Researcher: The target is a bacterial IS200/IS605 family transposase: MEYQRDEHRVHLIVYHLVWTPKRRKAVLTGAIGLDCRALIEAKCTEKGWDVIELAVQPDHIHLFVRVWPNVSAADVVKECKGVTSHDLRVKYPSLRRLPSLWTRSYFAATAGNVSSETVKRYIEAQKGI

The starting nanobody, numbered sequentially along its chain, is: QVQLVETGGGLVQPGGSLRLSCTASGFTIDDAAMNWVRQAPGKGLEWLSGILVGINFIYYADSVKGRFTISRDNAKNTLYLQMNSLQPDDTAVYFCAKFDGGIVNDLSSVDGVIWGQGTQVTVSS

In silico complex, binder last:
Amino acid sequence: MEYQRDEHRVHLIVYHLVWTPKRRKAVLTGAIGLDCRALIEAKCTEKGWDVIELAVQPDHIHLFVRVWPNVSAADVVKECKGVTSHDLRVKYPSLRRLPSLWTRSYFAATAGNVSSETVKRYIEAQKGI
Amino acid sequence: QVQLVETGGGLVQPGGSLRLSCTASGFTIDDAAMNWVRQAPGKGLEWLSGILVGINFIYYADSVKGRFTISRDNAKNTLYLQMNSLQPDDTAVYFCAKFDGGIVNDLSSVDGVIWGQGTQVTVSS
């Protein structure tokens, strides 16, 4: 894991964020998965957060995002979970059977400057672990 | 009554191996973010490894990558840390922890933490 240096107010921070649907349900497929991706991308654009890579898998999300130092990992996760939980459960009745769309917990780590290609290979290499 | 209990610590010679266990009660680890953290004598807390159990997403600190292996047995509600090639610098109290959020490589930021009581590992000839 590469640690992001935060010595200057002008340095941006890159977060690697991972979270899952409640009860590990593989619900993020087909139209649901496409809408989930679009909602997260739109929320990040609205907030001025730079999406380096977003992988919406059937049962989890990987988000690598570059933000200003005053933006916490918790802020990003909260906004992304909020908009997706609300909008997806309104549009897709099958998701209302879960007690909530997402688990409460998430993984977050700071990451260095990385290319989208490098991040994509990293995500693919997580298979089988 | 939520509890994490670590076992498996002890005295080992340099180059040796130990396997730590952490059994959870009061919650299931199935959807949890589970972690191993250590504290060497006179030092602060050092995060070692974590796992999002539900999807088997595993992460290691550079200091232990290649030597330590995190794993779990969901049926036993137990987290493991296999530690190989141990050196005197690995001497510490080892804690199992559940984090709700925060940045693992900045432990001052972690949130909603449940800690075990720790198990002592001593590497000495």

Modeller: Every structure and outcome here is a computed prediction, with nothing measured in a lab.

Researcher: In the binder, Asn56 touches target Ile129, Asp100 salt-bridges target Arg104 and hydrogen-bonds to Tyr106's backbone, and Ile103 rests on target Tyr15, Ala109 and Thr110. Does N56R/D100W/I103F do anything to binding?

Modeller: Yes, it greatly weakens predicted binding. No reliable pose emerges, so the cause is unclear, though losing the salt bridge while adding bulk may contribute.

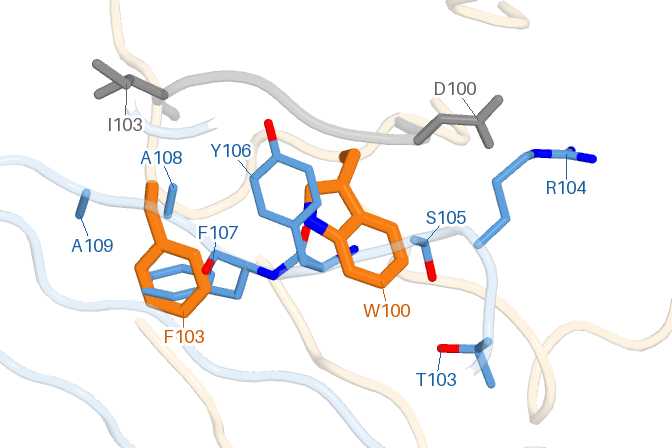
I103F and D100W overlaid on the parent's pose near target Arg104 and Tyr106, with old side chains gray, new ones orange and target residues blue. Here and below, any dashes link polar atoms that lie close in one sampled model; the text counts only contacts that most of the models share.

Researcher: Back on the starting binder, Gly101 grazes target Tyr106 and Gly102's backbone hydrogen-bonds to it. Does D100Y/G101E/G102A cost us anything?

Modeller: Yes, predicted binding drops. Tyr100 lies against target Arg104 and Glu101 against Tyr106, but the salt bridge and both hydrogen bonds to Tyr106 disappear. The pose shifts and binder Ile103 loses its contacts, suggesting that the mutations together unsettle CDR3.

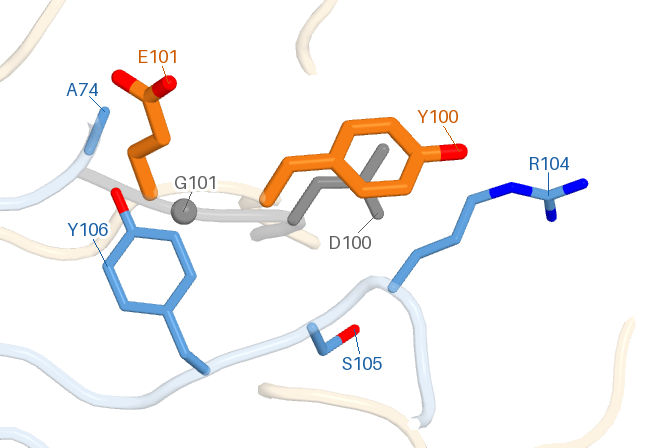
D100Y and G101E beside target Arg104 and Tyr106.

Researcher: Gly54, in CDR2, only brushes target Arg24. Does G54L make a better or a worse binder?

Modeller: A better one, as modelled, and it becomes the parent. Leu54 nestles against target Arg23 and Arg24, with a backbone hydrogen bond to Arg24. Binder Asp31 and Leu52 gain contacts with target Ser105 and Tyr106, respectively. Leucine probably suits the hydrocarbon stems of the arginines.

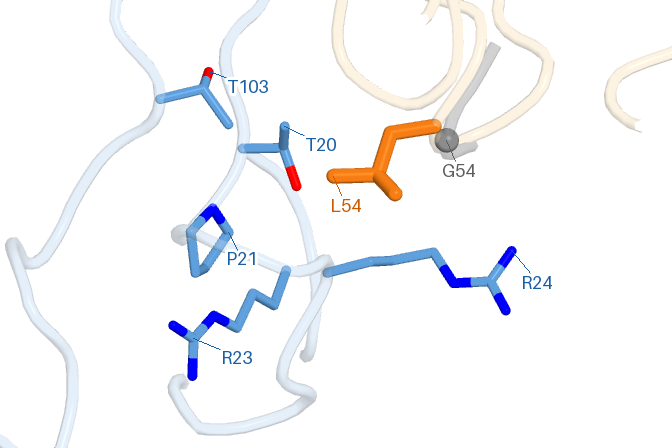
G54L beside target Arg23 and Arg24.

Researcher: Is L54T/I103Y likely to be harmful? It replaces that leucine and the isoleucine on target Tyr15, Ala109 and Thr110.

Modeller: Yes, it is predicted to be very harmful. Thr54 keeps only target Arg24, Tyr103 keeps only target Tyr15, and binder Ile55 and Val104 lose packing too. Threonine may be too short and tyrosine too bulky, but their effects can't be separated.

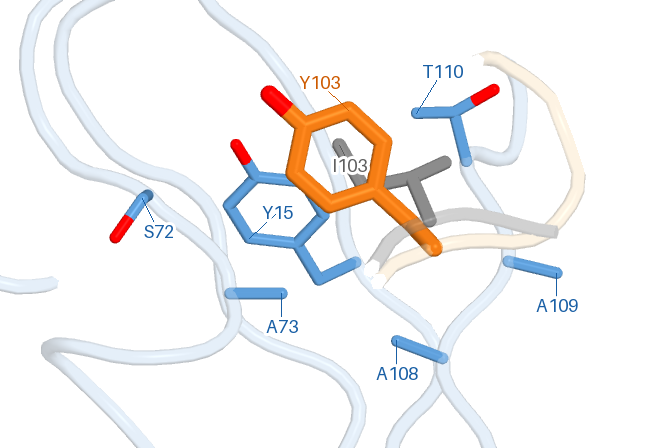
I103Y near target Tyr15, Ala109 and Thr110.

Researcher: Ala33, in CDR1, hardly reaches target Ser105 and Tyr106, while binder Asn105 hydrogen-bonds to target Thr110. Does changing both along with Ile103, as A33L/I103M/N105D, affect binding?

Modeller: Yes, it strengthens predicted binding, and all three mutations join G54L in the parent. Leu33 meets target Phe107, Met103 additionally reaches target Ala73 and Ala108, and Asp105 keeps the hydrogen bonds while packing against target Ala109 and Thr110. Fuller coverage of this strand may outweigh binder Leu52 losing target Tyr106 and Phe107, though no single mutation can be credited.

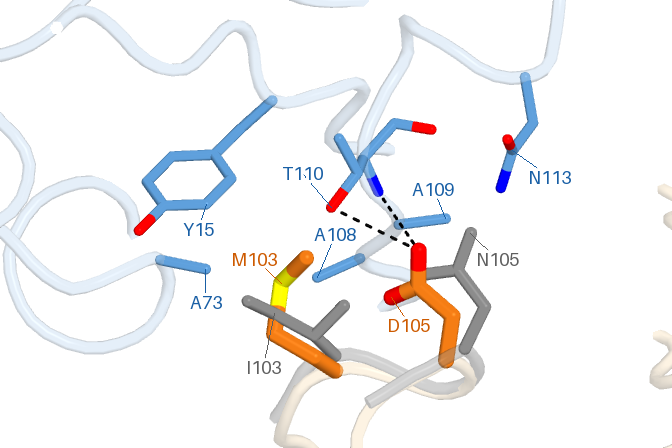
I103M and N105D near target Tyr15, Ala73 and Thr110.

Researcher: Does L54I/G102L cost us binding? Leu54 lies along the target's two arginines, and Gly102 bonds to target Tyr106.

Modeller: Yes, the predicted loss is large. Ile54 touches target Thr20 and Arg24 but gives up Arg23 and the hydrogen bond. Leu102 trades target Tyr106 for Phe107 and a backbone bond to Ala108, while binder Met103 leaves target Ala73. Both loops may sit less well.

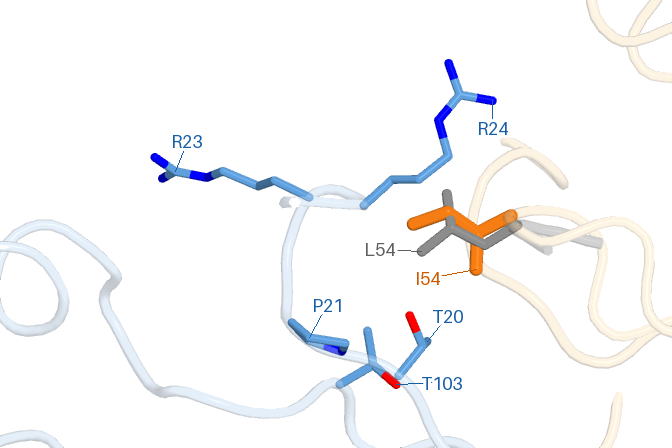
L54I among target Thr20, Arg23 and Arg24.

Researcher: Binder Leu33 touches target Phe107, and Asp105 holds target Ala109 and Thr110. Is the L33F/D105E mutant better or worse?

Modeller: Neither; predicted binding is comparable, so the parent stays. Phe33 reaches target Tyr106 as well as Phe107, while Glu105 keeps the hydrogen bonds to target Thr110 but packs less. Small gains and losses may cancel.

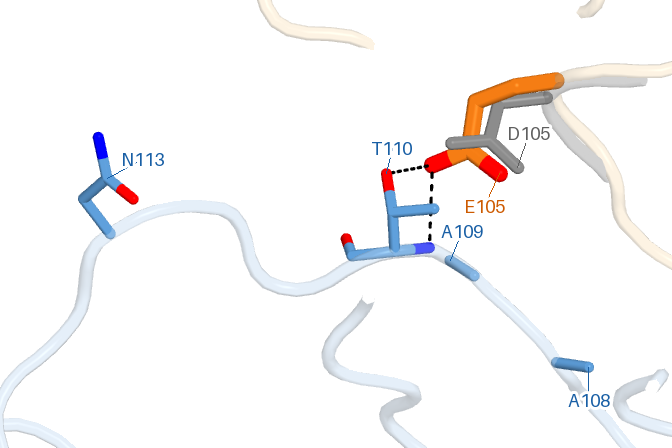
D105E beside target Ala109 and Thr110.

Researcher: Phe57, in CDR2, covers target His16, Val18, His62 and Phe107. Is F57M likely to hurt?

Modeller: No, it is expected to be neutral, and isn't kept. Met57 lies against target His60 and His62, and binder Leu52 regains target Phe107. A flexible hydrophobic side chain can apparently stand in for the ring.

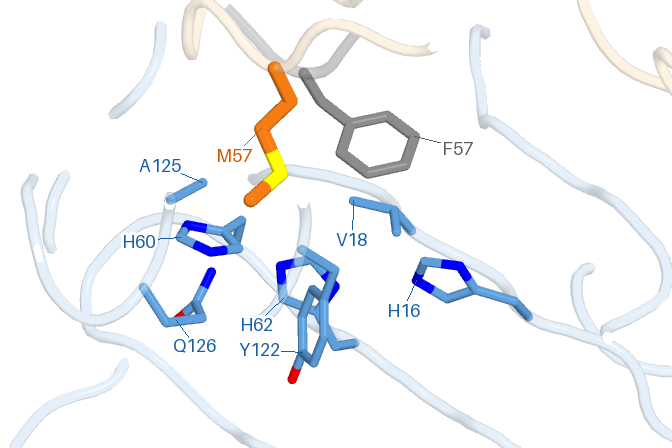
F57M near target His16, Val18, His60 and His62.

Researcher: Binder Gly101 makes only glancing contact with target Tyr106. Does G101I do anything at all?

Modeller: Yes, it sharply weakens computed binding. Ile101 packs against that tyrosine, but binder Asp100 loses its backbone bond to it. Glycine probably permits a loop shape that larger residues resist.

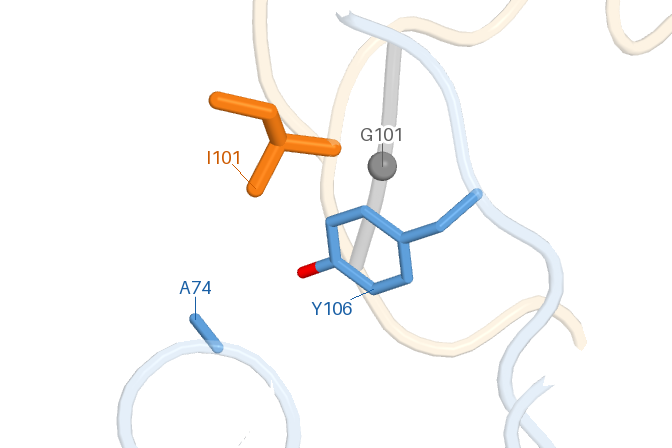
G101I beside target Ala74 and Tyr106.

Researcher: Does L54I alone cost anything, given Leu54's hold on target Arg23 and Arg24?

Modeller: Yes, modelled binding falls. Ile54 again gains target Thr20 while losing Arg23 and the hydrogen bond to Arg24. Branching next to the backbone, which threonine shares, may fit poorly here. The steeper fall with L54I/G102L suggests that G102L adds harm of its own.

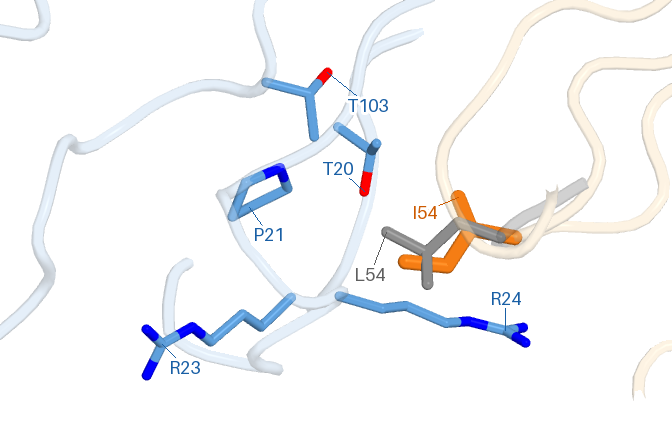
L54I near target Thr20, Pro21, Arg23 and Arg24.

Researcher: And L33F alone, replacing the leucine on target Phe107: better or worse?

Modeller: Neither; it is predicted to bind about as well, and Leu33 stays. Binder Phe33 and Leu52 both touch target Tyr106 and Phe107. The contacts don't explain why this extra packing brings no gain.

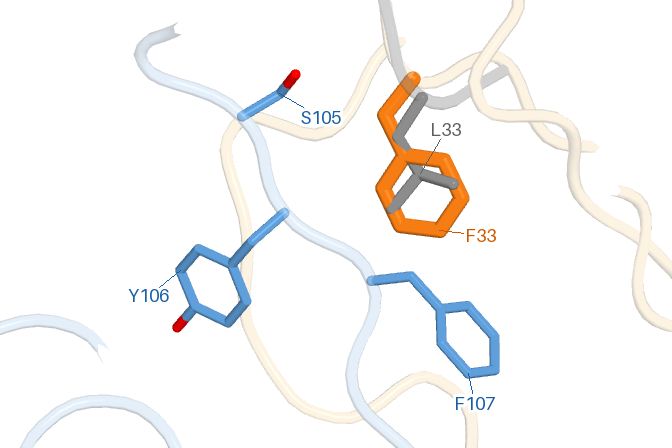
L33F beside target Tyr106 and Phe107.

Researcher: Binder Met103 spans target Tyr15, Ala73 and Ala108 through Thr110, and Asp105 bonds to that threonine's backbone and side chain. Is M103V/D105E likely to be harmful?

Modeller: No, it is predicted to help, and this mutant becomes the parent. Val103 touches just target Tyr15 and Ala109, while Glu105 keeps target Ala109 and the bond to Thr110's backbone. The thinner contacts don't explain the gain. D105E looks neutral alongside L33F, which hints that compact valine matters, but M103V isn't isolated.

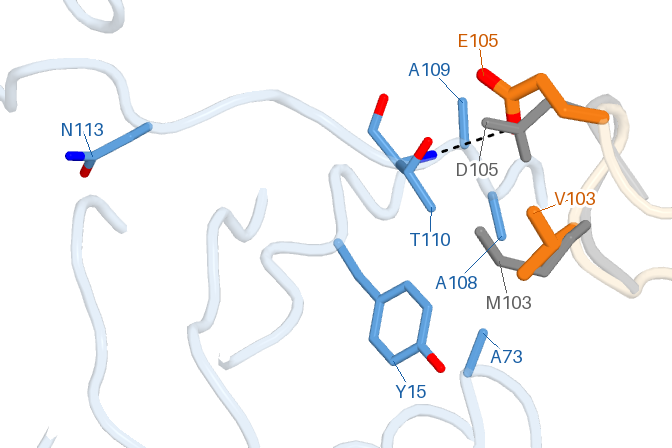
M103V and D105E near target Tyr15, Ala109 and Thr110.

Researcher: Does F57A/G101F change binding? It replaces the ring on target His16, Val18, His62 and Phe107, and the glycine skimming target Tyr106.

Modeller: Yes, predicted binding is far weaker, with no dependable pose to inspect. Stripping hydrophobic cover from CDR2 and restricting CDR3 could each contribute.

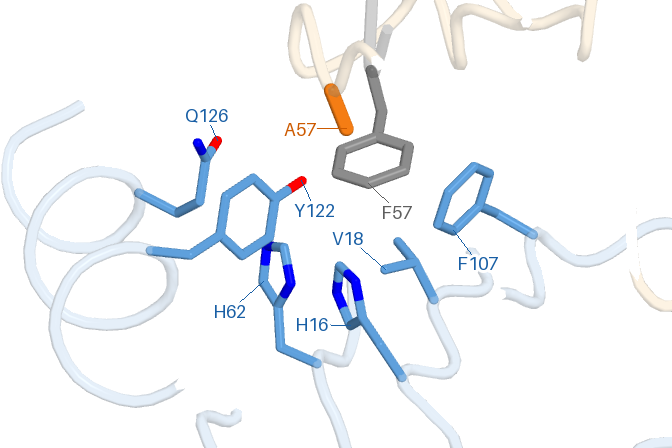
F57A with target His16, Val18, His62 and Phe107.

Researcher: Binder Gly102 still has its backbone bond to target Tyr106. Is there a cost to G102V?

Modeller: Yes, binding is predicted to weaken. Val102 bonds to target Ala108's backbone instead. Binder Asp111 picks up target Tyr106, but Leu33 loses target Phe107, and Glu105 loses target Ala109 and Thr110. A side chain here seems to rearrange the loop at the expense of other contacts.

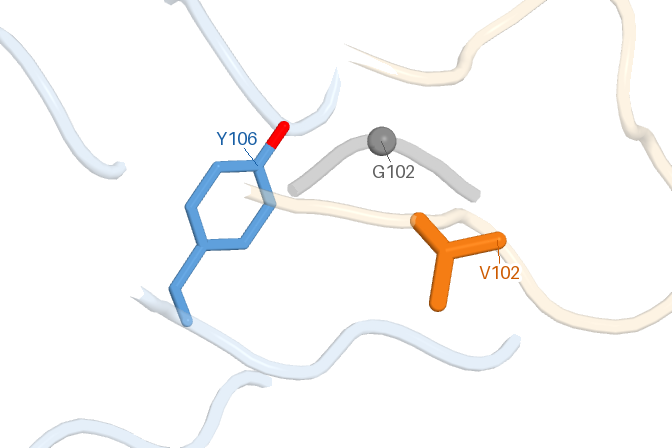
G102V beside target Tyr106.

Researcher: Is G102V/E105V likely to do harm? It replaces that same glycine and the glutamate holding target Ala109 and Thr110.

Modeller: Yes, the predicted harm is large. Val102 again bonds to target Ala108, and Val105 finds no stable partner. New hydrogen bonds from binder Leu33 and Asp111 don't compensate. The loss exceeds that of G102V alone, suggesting that position 105 prefers a polar side chain.

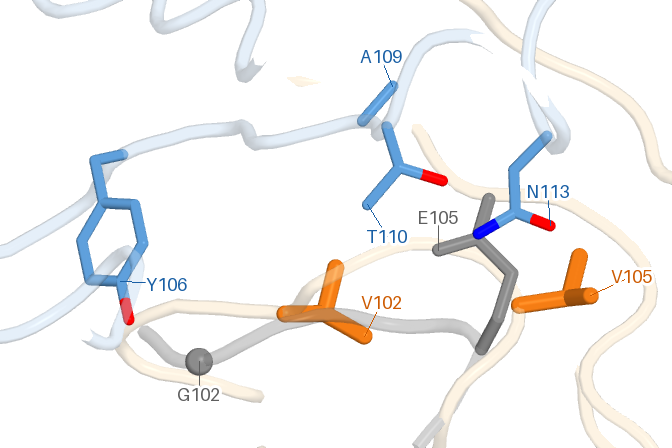
G102V and E105V near target Tyr106, Ala109 and Thr110.

Researcher: Which design is best overall?

Modeller: The A33L/G54L/I103V/N105E mutant, which has a confidently modelled interface and is predicted to bind far better than the start: QVQLVETGGGLVQPGGSLRLSCTASGFTIDDALMNWVRQAPGKGLEWLSGILVLINFIYYADSVKGRFTISRDNAKNTLYLQMNSLQPDDTAVYFCAKFDGGVVEDLSSVDGVIWGQGTQVTVSS

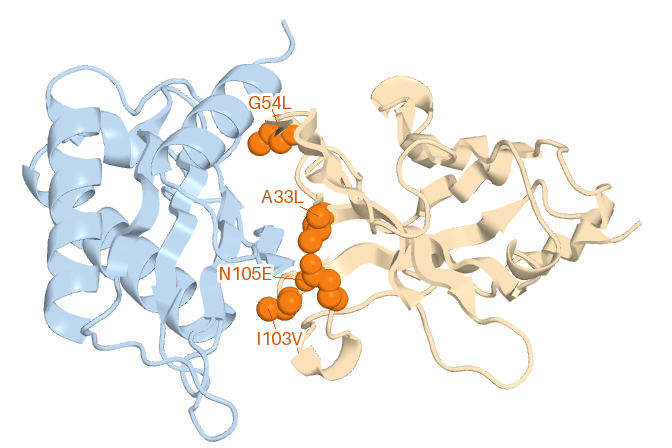
The final complex, with the target pale blue, the binder pale orange and side chains that differ from the start as orange spheres.

Researcher: What does this target want from a binder?

Modeller: The predictions favor a CDR3 that follows the target's backbone, with binder Asp100 bonding to target Tyr106 beside Arg104, and Val104 bonding to target Ala108. They favor glycine at binder positions 101 and 102, an aliphatic residue such as valine at 103, and a polar one such as glutamate at 105 to reach target Thr110.

Elsewhere they favor hydrophobic cover: Leu54 against target Arg23 and Arg24, and binder Leu52, Ile55, Phe57 and Tyr59 over the target surface around Val18, His60 and Phe107. Methionine serves comparably at binder position 57, as do leucine and phenylalanine at 33.

They disfavor replacing either of those glycines or branching near the backbone at 54. Aromatics at 100 or 103 and alanine at 57 are also suspect, though seen only in combinations. Extra contacts alone don't reliably improve predicted binding, especially when an existing backbone hydrogen bond is the price.